Researcher: The target is a DUF1642 domain-containing protein from Limosilactobacillus, possibly just one domain of it.

Its sequence is MKIKEAIEIINGTTSTVSAEETNDLLYIYHRNLKGDLKAYNDWFLEMPIDATNWDSICSDWDCLSNIEPRDLARVMDVIQQLLDTPVEERFPEKKYRLRWINDQGHYKNYLNLNSNGAWVFVDDEIDADIFAESGLEQLKKDNPRFAPAIDTMKEEVKDDE

The starting minibinder is SEVDAYDALRAELERFLADRFRRPGRRSRGRKLSLADIRELARLVADVVLAHPEPGYEMLVPR

Predicted structure:
Amino acid sequence: MKIKEAIEIINGTTSTVSAEETNDLLYIYHRNLKGDLKAYNDWFLEMPIDATNWDSICSDWDCLSNIEPRDLARVMDVIQQLLDTPVEERFPEKKYRLRWINDQGHYKNYLNLNSNGAWVFVDDEIDADIFAESGLEQLKKDNPRFAPAIDTMKEEVKDDE
Amino acid sequence: SEVDAYDALRAELERFLADRFRRPGRRSRGRKLSLADIRELARLVADVVLAHPEPGYEMLVPR
């Protein structure tokens, strides 16, 4: 289960609670009587997005009466599913460019795989192929002698790209 | 019997909630979940689960 999916399930299947991720923390809030997502500091569960057990989860039960028991049951089920999910699987798959060589010039050299399966070089980041991590793992599996070079060349794409 | 199944489910839910929210070392900012709260929650959740036996509560139902 991904963090974004967990948030969507909680927000879409409950009426007395809501979920939000902020600063690498998953927060579960009380909704008010009008259904607003949160009041200021009105969370009752705080979970690090990389948590592996319940020991990392902080709770606050001051407003327990505002939570429908079935909504709490939903939240606990979703949190347990996240904890049972390997941390790396909770996020969108990482994406990479293959930067071949840092030459002494101003050009960045990227390695592309064209539609015919041929490896070609491009010199501009905007023209570089973006490989998913699973695609690179398959390329390393199919080309074991090239695998160390793939690991050396991979350069992570920023989330906003 | 349905009464025995209900009592077994309530007992398991009480243990489940206590394990998650009352073990020593659990982090808390405010009020902790009391044993009375756990008993009442287990009762209410057991009522929902037995009325609507959906997959969404699988982690709460004993095998």
């Amino acid at each position: 289960m991904k963090i974004k999916e967990a948030i969507e399930i909680i927000n879409g299947t409950t009426s007395t609670v809501s979920a939000e991720e902020t600063n690498d923390l998953l927060y579960i809030y009380h909704r008010n009587l009008k259904g607003d997502l949160k009041a200021y500091n009105d969370w009752f569960l705080e979970m690090p997005i990389d948590a592996t057990n319940w020991d990392s989860i902080c709770s606050d039960w001051d407003c327990l009466s505002n939570i429908e028991p079935r909504d709490l049951a939903r939240v606990m089920d979703v949190i347990q599913q996240l904890l049972d999910t390997p941390v790396e699987e909770r996020f969108p798959e990482k994406k990479y460019r293959l930067r071949w060589i840092n030459d002494q010039g101003h050009y960045k050299n990227y390695l592309n795989l064209n539609s015919n399966g041929a490896w070609v070089f491009v010199d501009d980041e905007i023209d570089a192929d973006i490989f998913a991590e699973s695609g690179l793992e398959q390329l390393k599996k199919d080309n074991p002698r090239f695998a160390p070079a793939i690991d050396t060349m991979k350069e992570e794409v920023k989330d906003d790209e | 019997s349905e009464v025995d199944a209900y009592d077994a489910l309530r007992a398991e839910l009480e243990r489940f909630l206590a394990d998650r929210f009352r073990r020593p070392g659990r982090r808390s900012r405010g009020r902790k979940l009391s044993l009375a709260d756990i008993r009442e929650l287990a009762r209410l959740v057991a009522d929902v689960v037995l009325a609507h036996p959906e997959p969404g509560y699988e982690m709460l139902v004993p095998r």

How does it sit?

Modeller: All structures and outcomes here are computed, so experiments could tell a different story. The binder's first helix lies against target W54, W61 and M76, and its second covers target P69, L72 and A73. The loop between them hydrogen-bonds to the target's backbone around S59, while the binder's tail reaches target D77 and Q80.

Researcher: What does P24I/G30S do to the binder?

Modeller: It is predicted to bind more weakly than the start. Binder P24, in the first helix, has no steady contact, and loop residue G30 only grazes target S59, D60 and D62. The variant has no reliable pose, so contacts cannot explain the loss.

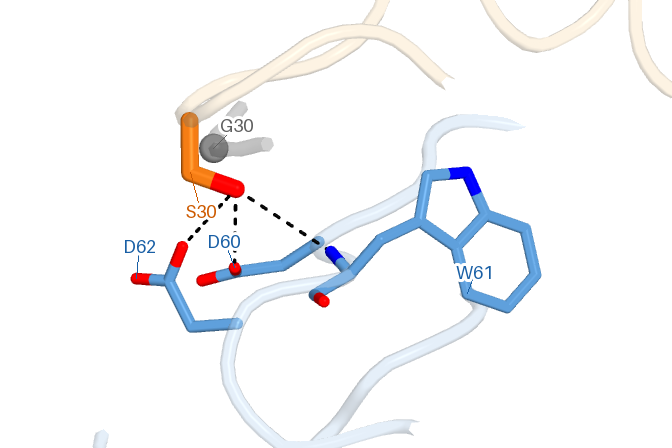
G30S near target D60, W61 and D62, with the old side chain gray, the new one orange and target residues blue. In every panel, a dashed line is a polar contact in that particular model; the text follows the consensus of the predictions, so the two can differ.

Researcher: And G30S/L33P/L44Q?

Modeller: Weaker binding is predicted, and the placement is uncertain. Originally, binder L33 in the loop rests on target W61 and L64, and L44 in the second helix on target P69. Polar glutamine may suit that spot poorly, though G30S is common to both variants so far.

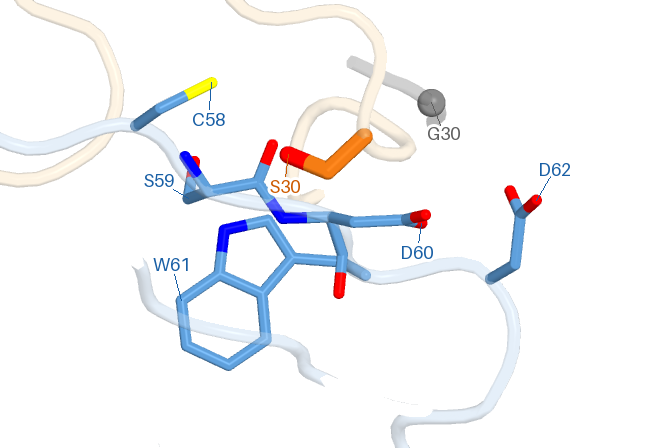
G30S overlaid on the earlier pose, beside target C58 through D62.

Researcher: What about L17F/R26I/L41G?

Modeller: This variant is predicted to bind more weakly, so the start remains the running best. Binder L17 originally touches target M76, R26 meets target W54 and pairs with D55, and L41 covers target P69 and L72. No dependable pose emerges. Glycine removes a hydrophobic side chain and tends to destabilize helices, which may contribute.

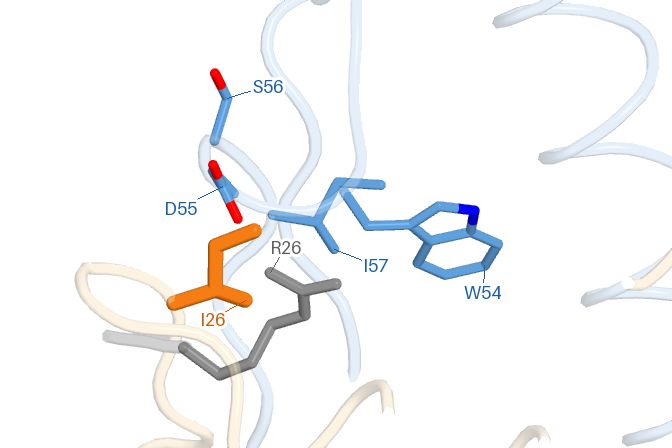
R26I superimposed on the earlier pose, with target W54, D55, S56 and I57.

Researcher: How does P24I fare alone?

Modeller: It is predicted to bind much more tightly and becomes the running best. Where proline made no steady contact, binder I24 nestles against target W54, I57 and W61, and its backbone hydrogen-bonds to target S59. Isoleucine probably fills a hydrophobic patch while relieving proline's constraint on the helix. Nearby, binder F21 trades target L45 and W54 for L72. The comparison also implicates G30S in the first variant's loss.

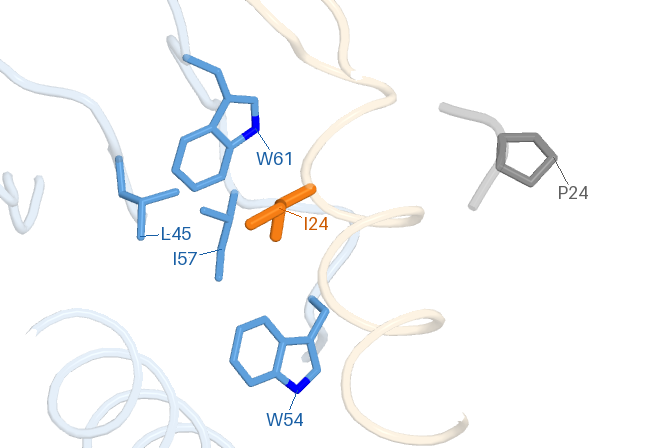
P24I among target L45, W54, I57 and W61, with the old binder laid onto the new pose.

Researcher: With I24 carried forward, what does F16S/F21A/G30K give?

Modeller: Much weaker predicted binding. In the running best, binder F16 and G30 hardly touch the target, but F21 sits against target W61, L72 and M76. The variant has no trustworthy pose. Losing that buried ring is a plausible cause, as is replacing the flexible glycine.

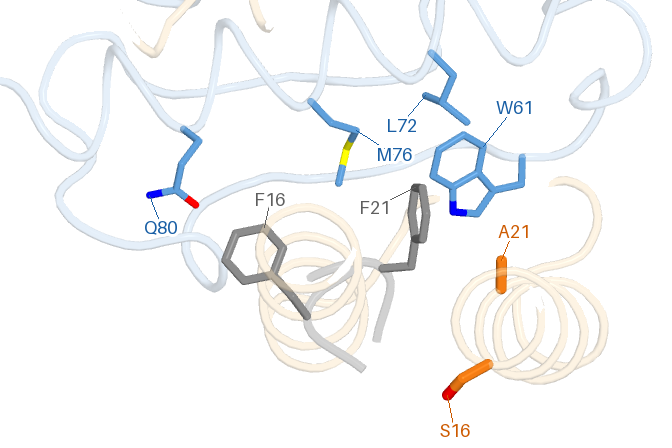
F21A and F16S overlaid on the earlier pose, near target W61, L72, M76 and Q80.

Researcher: And R29M/L60K?

Modeller: The pair is predicted to bind much more weakly. Binder R29, in the loop, lies against target W43, hydrogen-bonds to its backbone and forms a salt bridge with target D60. Binder L60, in the tail, rests on target M76 and D77. The new placement is unresolved, but methionine cannot supply arginine's charge, and lysine brings charge to a partly hydrophobic site.

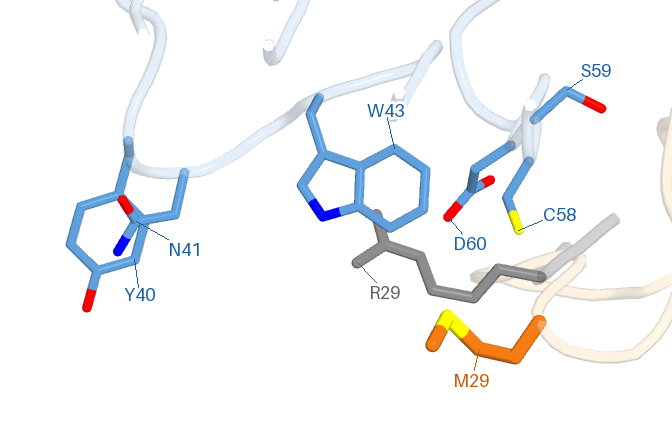
R29M with target Y40, N41, W43, C58, S59 and D60.

Researcher: What happens with L33Y/Y57F/L60F?

Modeller: Predicted binding is far weaker, with no settled pose. Beforehand, binder L33 touches target W61, Y57 in the tail touches target A73 and R74, and L60 touches target M76 and D77. Rings replacing the leucines might crowd the interface, but the three effects cannot be separated.

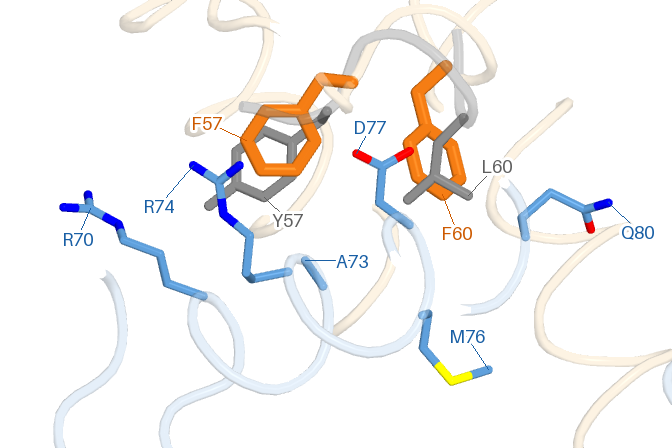
Y57F and L60F beside target R70, A73, R74, M76, D77 and Q80.

Researcher: What about R26H?

Modeller: It is predicted to bind about as tightly as the running best, which keeps its arginine. Binder R26, late in the first helix, forms a salt bridge with target D55, whereas histidine only brushes it. That ion pair apparently adds little, perhaps because water competes for it.

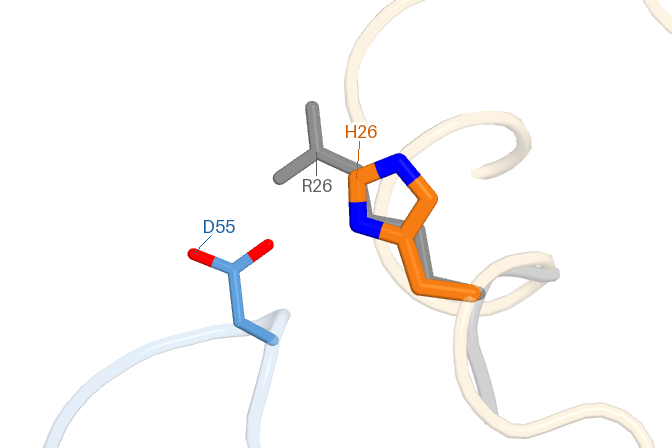
R26H next to target D55.

Researcher: And F21M/V48Y/L60I?

Modeller: That combination is predicted to bind far more weakly. Binder M21 keeps target L72 and M76 but loses W61, as does binder I24. In the second helix, V48 covered target P69, R70 and A73, while tyrosine reaches only R70. Binder I60 retains target D77 but loses M76. Hydrophobic packing thins at all three sites, suggesting that shape matters as well as greasiness.

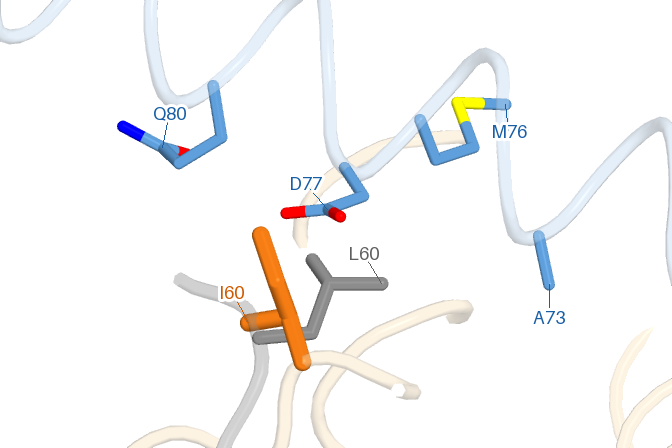
L60I near target A73, M76, D77 and Q80.

Researcher: How does R20Q/L60H compare?

Modeller: It is predicted to bind more weakly. Binder Q20, in the first helix, still lies against target W54 and M76 but lacks arginine's hydrogen bond to target Q80. Binder H60 gives up target M76, instead hydrogen-bonding to D77 and touching Q81, while binder M59 loses its hold on target D77, Q80 and Q81. The new polar contacts seem insufficient compensation.

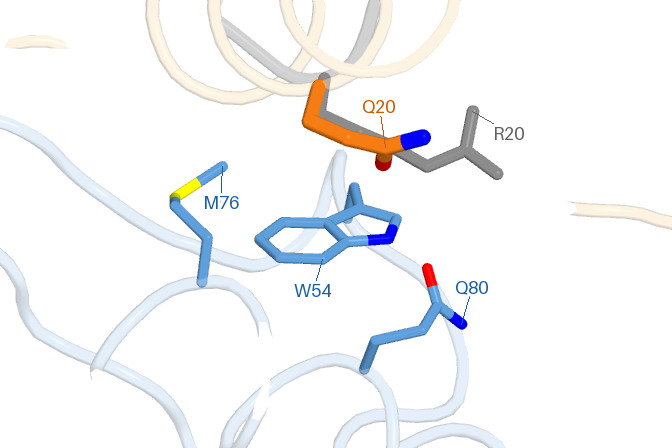
R20Q with target W54, M76 and Q80.

Researcher: What does R29Y/L33Y do?

Modeller: The prediction is much weaker binding, without a reliable pose. Tyrosine cannot reproduce binder R29's salt bridge to target D60, and it adds bulk where binder L33 meets target W61. Either could be responsible.

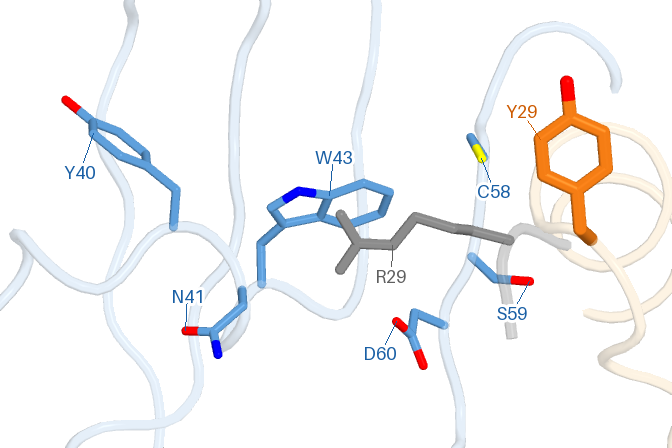
R29Y laid onto the earlier pose, near target Y40, N41, W43, C58, S59 and D60.

Researcher: And R31A/L60R?

Modeller: This one is predicted to bind much more weakly. Binder R31, in the loop, packs against target D62 and hydrogen-bonds to it through the backbone; alanine scarcely touches it. Binder R60 leaves target M76 and D77 for a salt bridge with D84, and binder M59 loses target Q80 and Q81. Even with another new bridge, from binder E54 to target R70, ion pairs apparently fail to offset the lost packing.

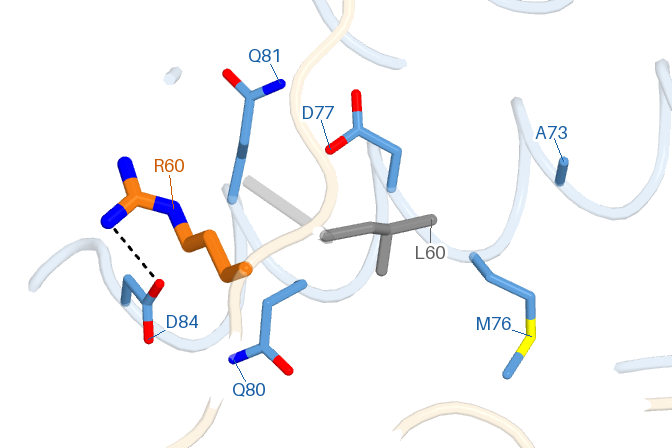
L60R with target A73, M76, D77, Q80, Q81 and D84.

Researcher: What about S28R?

Modeller: Far weaker binding is predicted. Binder S28, in the loop, makes only glancing contact with target S59, and the variant has no dependable pose, so contacts do not explain the result. Perhaps the loop needs a small residue here to sit against the target.

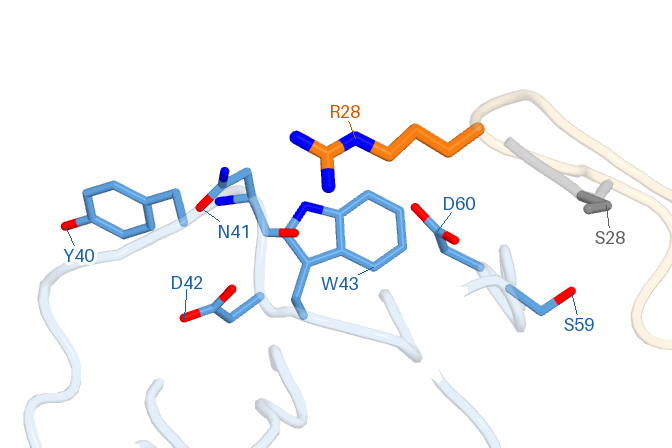
S28R superimposed on the earlier pose, near target Y40 through W43, S59 and D60.

Researcher: And F21L/R29K/L33P?

Modeller: It is predicted to bind much more weakly, and its placement is uncertain. Leucine offers less surface than binder F21 to target W61, L72 and M76. Lysine keeps binder R29's charge but lacks the flat, hydrogen-bonding group that suits target W43. Proline changes the loop beside target W61. No single substitution can be blamed.

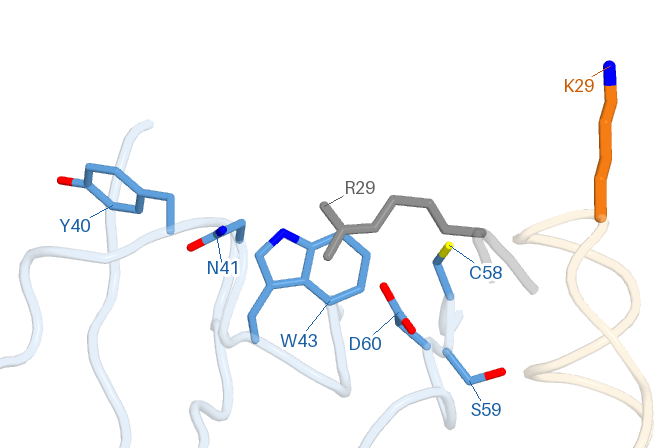
R29K overlaid on the earlier pose, with target Y40, N41, W43, C58, S59 and D60.

Researcher: How does L44V/Y57F fare?

Modeller: It is predicted to bind more tightly and becomes the running best. Binder V44 touches target P69 just as leucine did. Binder F57 keeps target A73 and R74 and adds D77, to which the backbone of binder E58 now hydrogen-bonds. Dropping the hydroxyl may let the tail settle closer, though valine could share the credit. The earlier loss with Y57F therefore probably came from its companions.

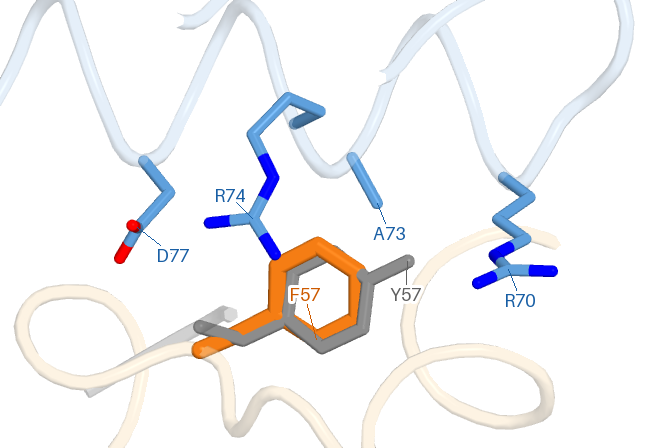
Y57F against target R70, A73, R74 and D77.

Researcher: On that background, what does R27K do?

Modeller: Predicted binding is essentially unchanged, and the substitution is not kept. Binder R27, at the end of the first helix, lies along target S56, I57 and C58. Lysine retains only C58 but gains a backbone-to-backbone hydrogen bond with target S59, which may balance the loss.

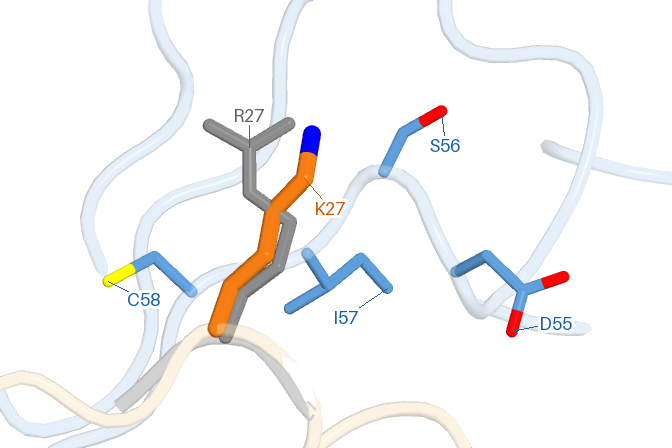
R27K beside target D55, S56, I57 and C58.

Researcher: And R27H/L33P/P55E?

Modeller: Tighter binding is predicted, and all three are kept. Binder H27 gives up target S56 and I57, touches D55 and C58, and hydrogen-bonds to the backbones of target D55 and S59. Binder P33 preserves leucine's contact with target W61, so proline is tolerated here. Binder P55, in the loop after the second helix, only grazed target R74; glutamate forms salt bridges with both R70 and R74. Binder R31 also gains a bridge to target D62. Matching those target arginines is an attractive explanation, but no variant isolates it.

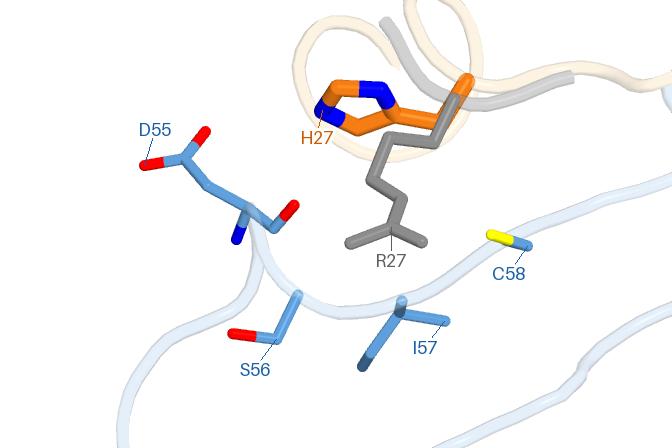
R27H with target D55, S56, I57 and C58.

Researcher: Which design is best overall?

Modeller: The one carrying P24I/R27H/L33P/L44V/P55E/Y57F, which is predicted to bind much more tightly than the start, with a confidently modelled interface.

Its sequence is SEVDAYDALRAELERFLADRFRRIGRHSRGRKPSLADIRELARVVADVVLAHPEEGFEMLVPR

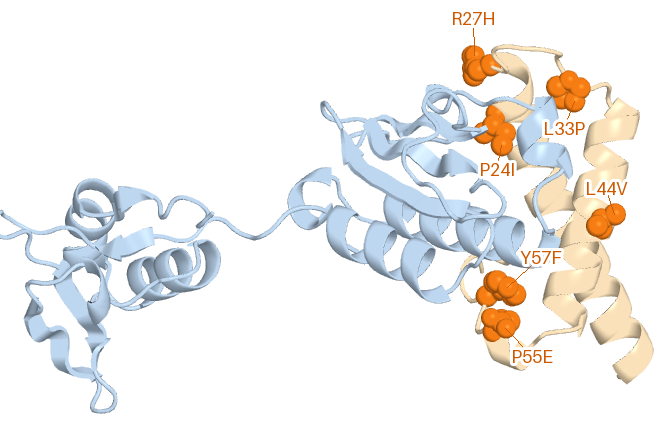
The final complex, with the target pale blue, the binder pale orange and side chains that differ from the start as orange spheres.

Researcher: What does this target want from a binder?

Modeller: The predictions favor well-fitted hydrophobic side chains around target W54, W61, L72 and M76. Isoleucine at binder position 24 has the clearest support. Phenylalanine at 21 and leucine at 60 also look important, although they were only replaced alongside other residues. Along the target helix from P69 to D77, the favored design places leucine at binder position 41, valines at 44, 45 and 48, and phenylalanine at 57.

Around that core, the predictions favor binder R29 against target W43 and D60, backbone hydrogen bonds to target S59, and a glutamate at binder 55 facing target R70 and R74. Binder positions 26 and 27 tolerate some change. They disfavor proline at binder 24, arginine at 28 and probably any replacement of G30, as well as trading hydrophobic packing at 60 for polar contacts.